The target was Immunity-related GTPase family M protein 1-like, from Carnivora, possibly a single domain of it: MEKTLGGRKLLEMVSVIRGTLKTASSAPVSIAVTGDSGNGMSSFINALRGIGHEENDSAPTGVVRTTQIPTHYFYPHFPNVVLWDLPGTGAATQSLENYLEEMQFSQYDLFIIIASEQFSMTFVKLAKTIQGLGKRFYIVWTKLDRDLSTSALLEERLLKNIRDNIRETLQKEGVCEPNIFLVSSFDPLLHGFPELRVTLHRDISDIRYHDPLENLSHTYEKAINDEVTTCREKISSKSFDTLGIQNADDLEESLTAYHLLFGVDDESLQQMAQSMGKPTEEYRAIMKSWDLYTVLRGDWPLSFMNCNTVSCLYSILSYIPLLGDFIFNSLRKWKHRRLLEIVSKDTKAILKKILTDSII

The starting design was an 88-residue minibinder: GKKKIYIIRIIFSVLLFILMMFEGDDDDDDDSKKSFEELLKDMFEFMPKLAKKYLGPNSKVAKLFKKAAKNPSKKTLIKAIKELKKLI

Predicted structure:
């Protein structure tokens, strides 16, 4: 029988995670762009896509918007991401209630509400409806270039006034912690646009990977917990040799054995980190159980029991050998259970780090 | 007698050492609390056997630990320590 290839557990996990996330990376994401009537939404879509207003596949812009149906555009930075340019809320005589029914908001994953000039109750109702559906949304205040050119206020104060007005208006109506971006569609490298892009890309990744990532995390955490259960049974039955531990009172040997059992020994971390293209130290720094010194510094009960001042207890217990034998055996079991607990928490922390790093 | 008091003092000292081990660790860490209560359960279930052998089958110490074993916790450990102090 081949000896366990401890380091290969982490490498196999990375391989499974990458394969699962690669399949998820092409999952469709639909982003709805809605808001006031006018060409602000189309200009925003072009700026977000990195496409000039006059290019062949640009979203149409103009003084009067004539489109009455949703139109879609591919987002070039991600596969299967579609921006839907929805008709504006002020189109013709349409009521907001009819608009919400006609646009079928439940089919979209994320919403961008375009506002400019004045943040009206129409936008508040849109935000409340989207929040009620459990969907993510942003408020994007456009035409910031115009606001800056026409205001007597310093830029910092103007931006604060706009942002605070939107935030306060939404908070009065129970919309919590809105994402607000102040932008100019003509200056896509300036103001709030870079932050918008970072936030959007993070949210696209989250929408795509939420369920697969949660399933992988649950699956591996269950596997870790099952190993802990097995180890606890072996500790209770004093079967330390089946854990790879020859001297159960040697905590340094025992710690090394638990690291090998969970596949988080230094060789395994080095191989996994190399596979991830990351320095090994990023993963070592997570470990609360790196060596015995670190464990004792971080865990008062273990440190107390490992202190020479406990030797007085051993002398006293010599008067009652049955009590001494029982206490030493019970404390040995407790020390191993505690050490196992610390190592299992480290293993779960490494798992979380690997999952996060695998998206990038 | 004199031997019985020494045995009670030793048991008292063991319980104090265990309490000191966890005195600064009172927060909401469920794993640490569970591990501590498992240790206490084992101890409280063993102590009546010990008390029967060294102190007699109907000793106050045996009855104390039989009661404590029903609800092993930091609270019952502290109560057991207080009751043992009364006997020494």
């Amino acid at each position: 029988m081949e000896k366990t290839l401890g380091g290969r557990k982490l490498l196999e996990m990375v391989s499974v995670i990458r394969g699962t996330l690669k399949t998820a990376s092409s999952a469709p994401v639909s982003i709805a762009v809605t808001g006031d009537s006018g060409n602000g939404m189309s200009s925003f879509i072009n700026a977000l896509r990195g496409i000039g207003h006059e290019e062949n596949d640009s979203a149409p812009t103009g003084v009067v918007r004539t489109t009455q149906i949703p139109t879609h555009y591919f987002y070039p930075h991600f596969p299967n991401v579609v921006l839907w340019d929805l008709p504006g809320t002020g189109a013709a005589t349409q009521s907001l209630e009819n608009y919400l029914e006609e646009m079928q908001f439940s089919q979209y994953d994320l919403f961008i509400i375009i506002a400019s000039e004045q943040f009206s109750m129409t936008f508040v109702k849109l935000a409340k409806t989207i929040q009620g559906l459990g969907k993510r949304f942003y408020i994007v205040w456009t035409k910031l270039d115009r606001d800056l050119s026409t205001s007597a206020l310093l830029e910092e104060r103007l931006l604060k006034n706009i942002r605070d007005n939107i935030r306060e208006t939404l908070q009065k109506e129970g919309v919590c912690e809105p994402n607000i971006f102040l932008v100019s569609s003509f200056d896509p490298l300036l103001h709030g646009f870079p932050e918008l892009r970072v936030t959007l890309h993070r949210d696209i990744s989250d929408i795509r990977y939420h369920d697969p990532l949660e399933n992988l995390s649950h699956t591996y955490e269950k596997a870790i917990n099952d190993e802990v259960t097995t180890c606890r049974e072996k500790i209770s039955s004093k079967s330390f040799d089946t854990l790879g531990i020859q001297n159960a009172d040697d905590l340094e040997e025992s710690l090394t054995a638990y690291h090998l059992l969970f596949g988080v020994d230094d060789e395994s971390l080095q191989q996994m980190a190399q596979s991830m293209g990351k320095p090994t130290e990023e993963y070592r720094a997570i470990m609360k159980s790196w060596d015995l010194y670190t464990v004792l510094r971080g865990d008062w009960p273990l440190s107390f029991m490992n202190c020479n001042t406990v030797s007085c207890l051993y002398s006293i217990l010599s008067y009652i050998p049955l009590l001494g034998d029982f206490i030493f055996n019970s404390l040995r079991k407790w020390k191993h259970r505690r050490l196992l607990e610390i190592v299992s928490k480290d293993t779960k922390a490494i798992l979380k780090k690997i999952l996060t790093d695998s998206i990038i | 007698g004199k031997k019985k008091i020494y045995i009670i003092r030793i048991i008292f000292s063991v319980l104090l050492f265990i309490l000191m081990m966890f005195e600064g660790d009172d927060d909401d860490d469920d794993d640490s609390k569970k591990s501590f209560e498992e240790l206490l359960k084992d101890m409280f279930e063993f102590m009546p056997k010990l008390a029967k052998k060294y102190l007699g089958p109907n000793s106050k110490v045996a009855k104390l630990f039989k009661k404590a074993a029903k609800n092993p916790s930091k609270k019952t450990l502290i109560k057991a320590i207080k009751e043992l102090k009364k006997l020494i």

The site was mostly helical. Binder helix 1 lay along a hydrophobic stretch including target F304, L313 and I320. Helix 2 ran from a charged patch (target R232, R337, E341, K345) past W334 to the nonpolar L322, L323 and F326. All structures and binding outcomes here were computed, with no measurements behind them.

The first candidate combined D to N at position 31 with Y to F at position 54, and the predicted consequence for binding was a large loss. Binder D31 had formed a salt bridge with target K345, despite lying near the like-charged E341, and binder Y54 had rested on target I320. Losing the bridge may have mattered, but the variant could not be placed reliably, and neither edit was tested alone.

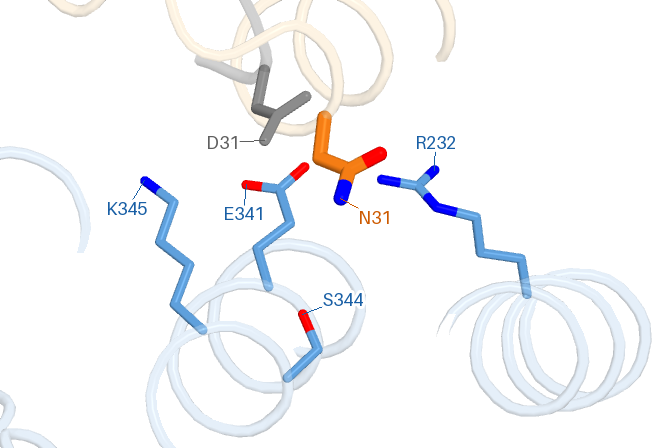
D to N at position 31 near target E341 and K345, with the old side chain gray, the new one orange and target residues blue. Dashes in these pictures mark polar contacts in a single prediction; only those that persist from model to model count as bonds in the text.

The variant with V to A at position 14 and L to K at position 39 was expected to bind far less avidly than the running best. Binder V14 had touched target I327, while binder L39 had sat against target S330, L331 and W334. No dependable pose emerged; shrinking one nonpolar contact and putting a charge into another were both plausible costs.

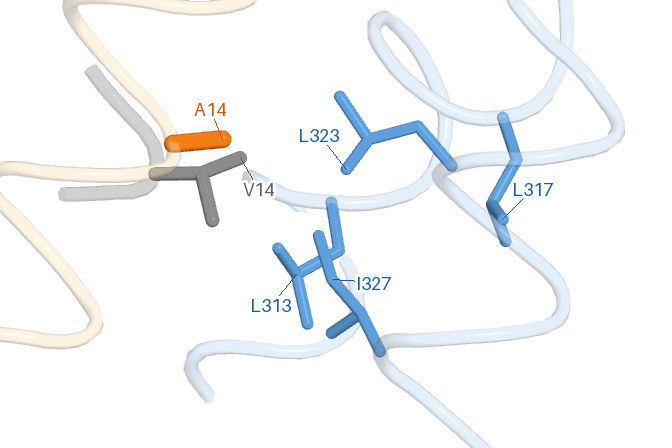
V to A at position 14, with target L313, L317, L323 and I327.

Relative to the running best, I to L at position 10, D to T at position 42 and L to I at position 50 were together predicted to strongly disfavor complex formation. Binder I10 had contacted target I316, Y319 and I320, and binder L50 had met target L322 and L323. Both changed branching, while threonine removed the charge that had paired with target K333. With the new pose uncertain, the cause stayed unresolved.

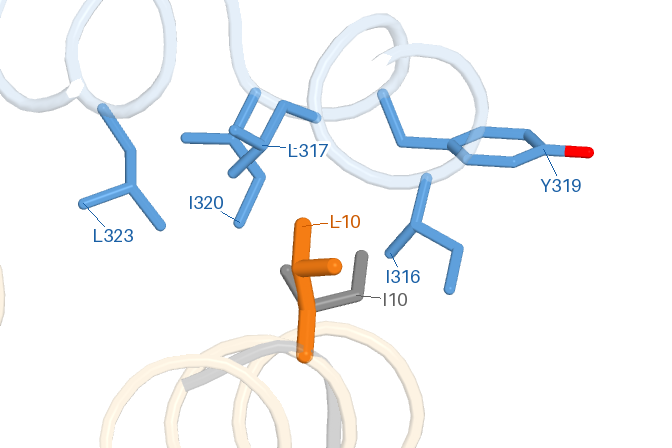
I to L at position 10, overlaid on the earlier pose beside target I316, Y319 and I320.

For K to R at position 34 with S to T at position 35, the computed result was a gain in binding. Binder K34 had lacked a steady partner, and the arginine now lay near the likewise positive target R232. Binder T35 traded serine's hydrogen bond to target W334 for glancing contacts with W334, R337, R338 and E341. These contacts did not explain the gain. Both edits were carried forward.

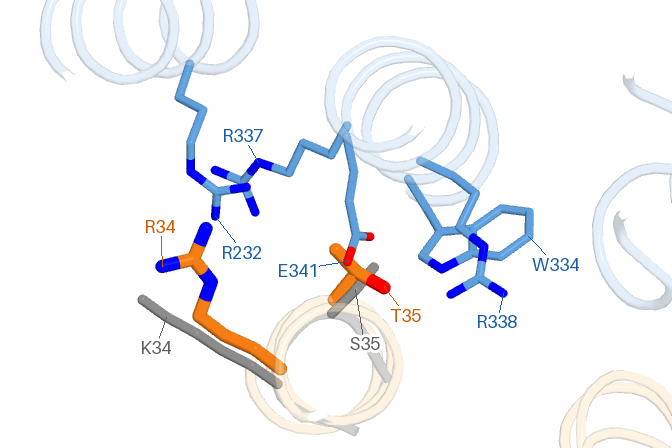
S to T at position 35 and K to R at position 34, near target R232, W334 and R337.

A candidate with F to N at position 36 and D to E at position 42 was predicted to bind more avidly than the running best. Binder F36 had only grazed target W334, whereas asparagine hydrogen-bonded to it. Glutamate, one methylene longer than aspartate, kept the bridge to target K333, added one to R337 and hydrogen-bonded to S330. Binder T35 also engaged target R232 and W334, although binder F22 loosened from target P301 and W334. The richer polar network probably outweighed the losses, and both edits stayed.

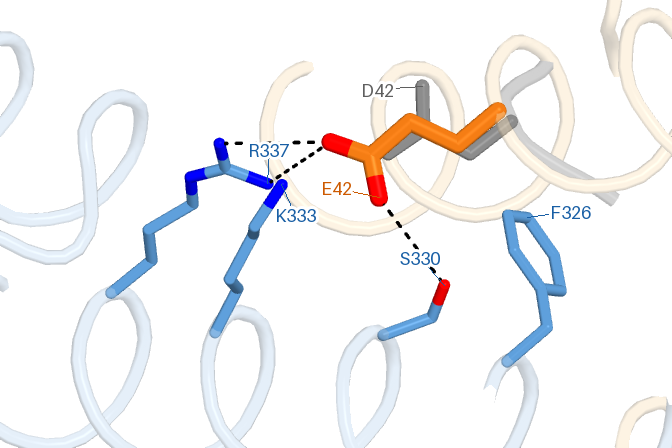
D to E at position 42, with target S330, K333 and R337.

Against that running best, F to I at position 17, F to L at position 22 and L to Y at position 50 seemed in the model to favor complex formation. Binder I17 kept target F304, M305 and L313 and exchanged T309 for V310. Position 22 went from brushing target W334 to having no steady partner. Binder Y50 covered target L322 as well as L323, perhaps because a ring offered more surface, while some packing on target Y319 and I320 was lost elsewhere. All three edits were retained, their separate contributions unknown.

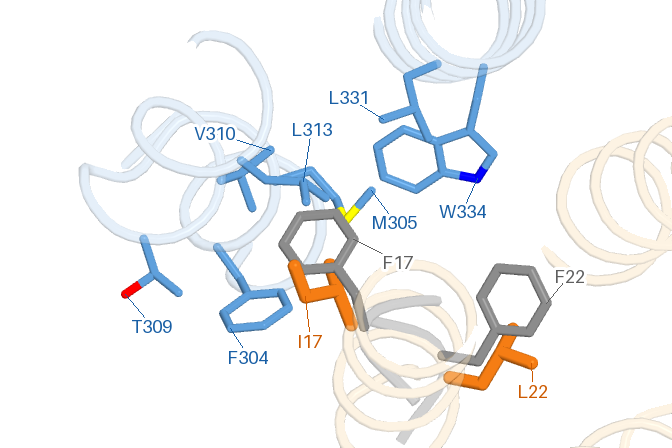
F to I at position 17 and F to L at position 22, with target F304, M305, V310, L313 and W334.

Next came L to M at position 39 with F to I at position 46, which made essentially no difference to predicted binding. Binder M39 held target W334 but let go of S330 and L331; binder I46 held target F326 but not L323. New contacts, including a salt bridge from binder D27 to target K345, may have compensated. The running best stood.

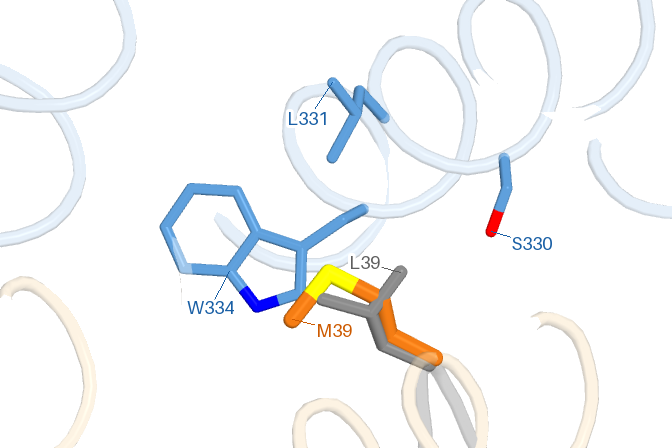
L to M at position 39, with target S330, L331 and W334.

The variant with E to L at position 42 and F to I at position 46 was expected to bind far less avidly than the running best, and its placement was unreliable. Binder E42 had been bonding to target S330 and R337, which leucine could not do. Since I46 had been tolerated alongside M39, position 42 was the likelier cause.

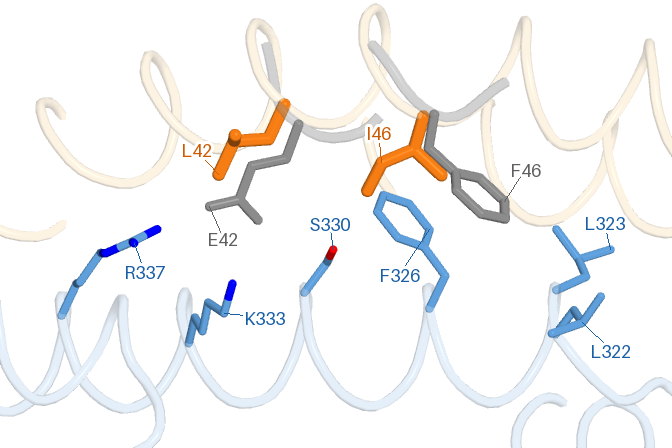
E to L at position 42 and F to I at position 46, overlaid on the earlier pose near target F326, S330 and R337.

Compared with the running best, E to Q at position 42 and Y to F at position 50 were computed to disfavor complex formation sharply. Glutamine preserved the hydrogen bond to target S330 but lost the salt bridge to R337. Binder F50 stayed on target L323 and swapped L322 for I320. This again suggested that the charge at 42 mattered, though the missing tyrosine hydroxyl could have contributed.

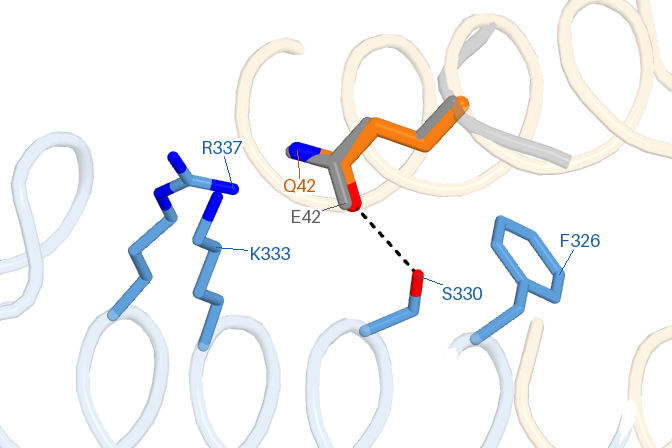
E to Q at position 42, with target S330, K333 and R337.

Combining V to T at position 14, S to A at position 32 and F to A at position 46 brought no real change in modelled binding. Binder T14 kept target I327 but lost L313, binder A32 gave up a hydrogen bond to target R338, and binder A46 kept only target F326. Fresh packing by binder I7, I11 and I18 possibly made up the difference. None of the edits was kept.

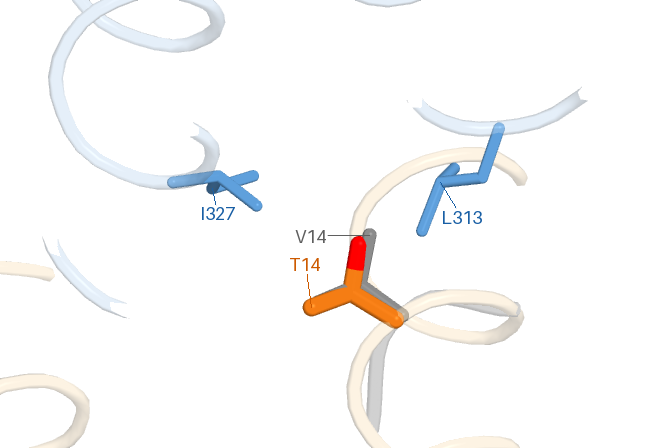
V to T at position 14, with target L313 and I327.

The candidate with N to K at position 36 and L to F at position 39 was predicted to bind far less avidly than the running best. Lysine lost the hydrogen bond to target W334 and found no steady substitute. Phenylalanine kept leucine's partners, yet binder I17 and M21 shed some helix 1 packing. Either the missing bond or the added bulk could have been responsible.

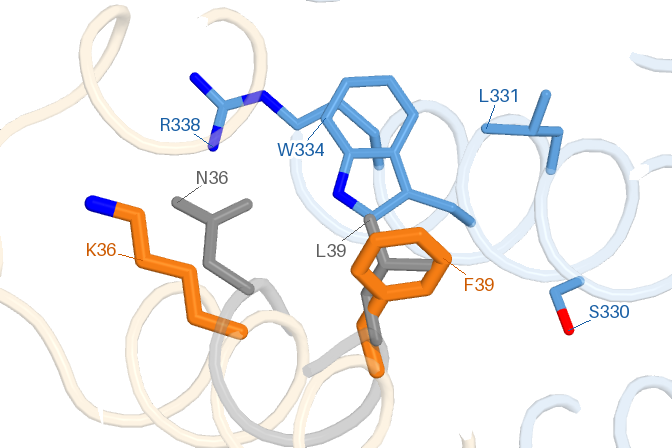
L to F at position 39 and N to K at position 36, with target S330, L331 and W334.

Relative to the running best, D to E at position 25 and E to P at position 38 appeared in the prediction to disfavor complex formation heavily. Binder D25, in the loop, had lain against target P301 and paired with R338; glutamate scarcely reached either. Proline touched target R337 but forfeited the salt bridges to R232 and R337. Lacking a backbone amide hydrogen, it may also have strained helix 2, and the binder shifted on the target.

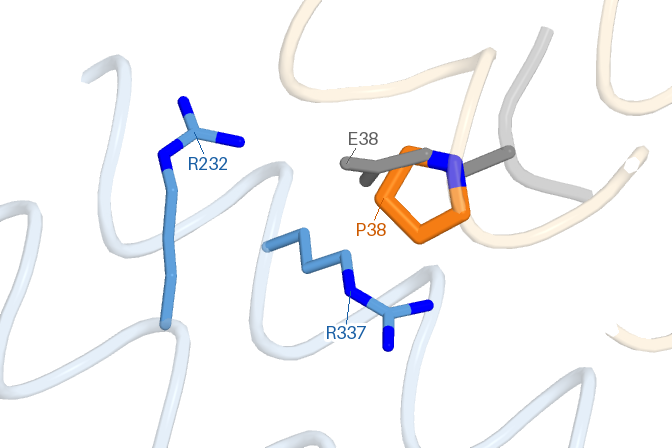
E to P at position 38, with target R232 and R337.

For S to A at position 32 with F to A at position 46, predicted binding was about that of the running best, which was retained. The serine's bond to target R338 and the ring's contact with target L323 again disappeared, and binder I11 again picked up L323. The similar result with T14 present suggested that threonine there was roughly neutral in this background.

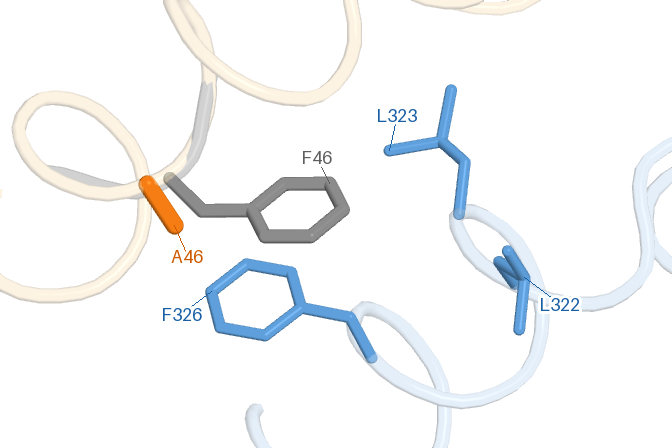
F to A at position 46, with target L322, L323 and F326.

The best design overall, predicted to bind far better than the start, carried I17, L22, R34, T35, N36, E42 and Y50: GKKKIYIIRIIFSVLLIILMMLEGDDDDDDDSKRTNEELLKEMFEFMPKYAKKYLGPNSKVAKLFKKAAKNPSKKTLIKAIKELKKLI

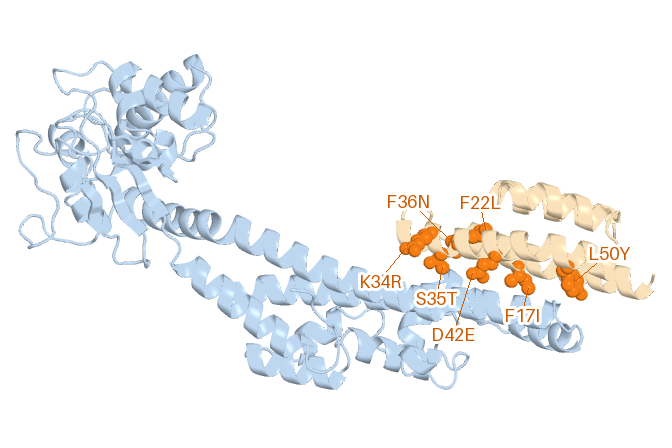
The whole final complex, target pale blue and binder pale orange, with side chains that differ from the start as orange spheres.

The predictions favored nonpolar side chains at binder positions 10, 17, 20 and 21 along the target's hydrophobic stretch, methionines at 43 and 47, and tyrosines at 50 and 54 over target L322. Around target W334 they favored threonine at binder position 35, asparagine at 36 and leucine or methionine at 39. Acids at binder positions 25, 29, 38 and 42 complemented target R338, K345, R232 and R337. Binder position 14 tolerated threonine, and 32 and 46 tolerated alanine. Because edits always came in groups, the cautions remained inferences: avoid neutralizing binder D31 or E42, lysine at 36 or 39, a bulky ring at 39, and proline at 38.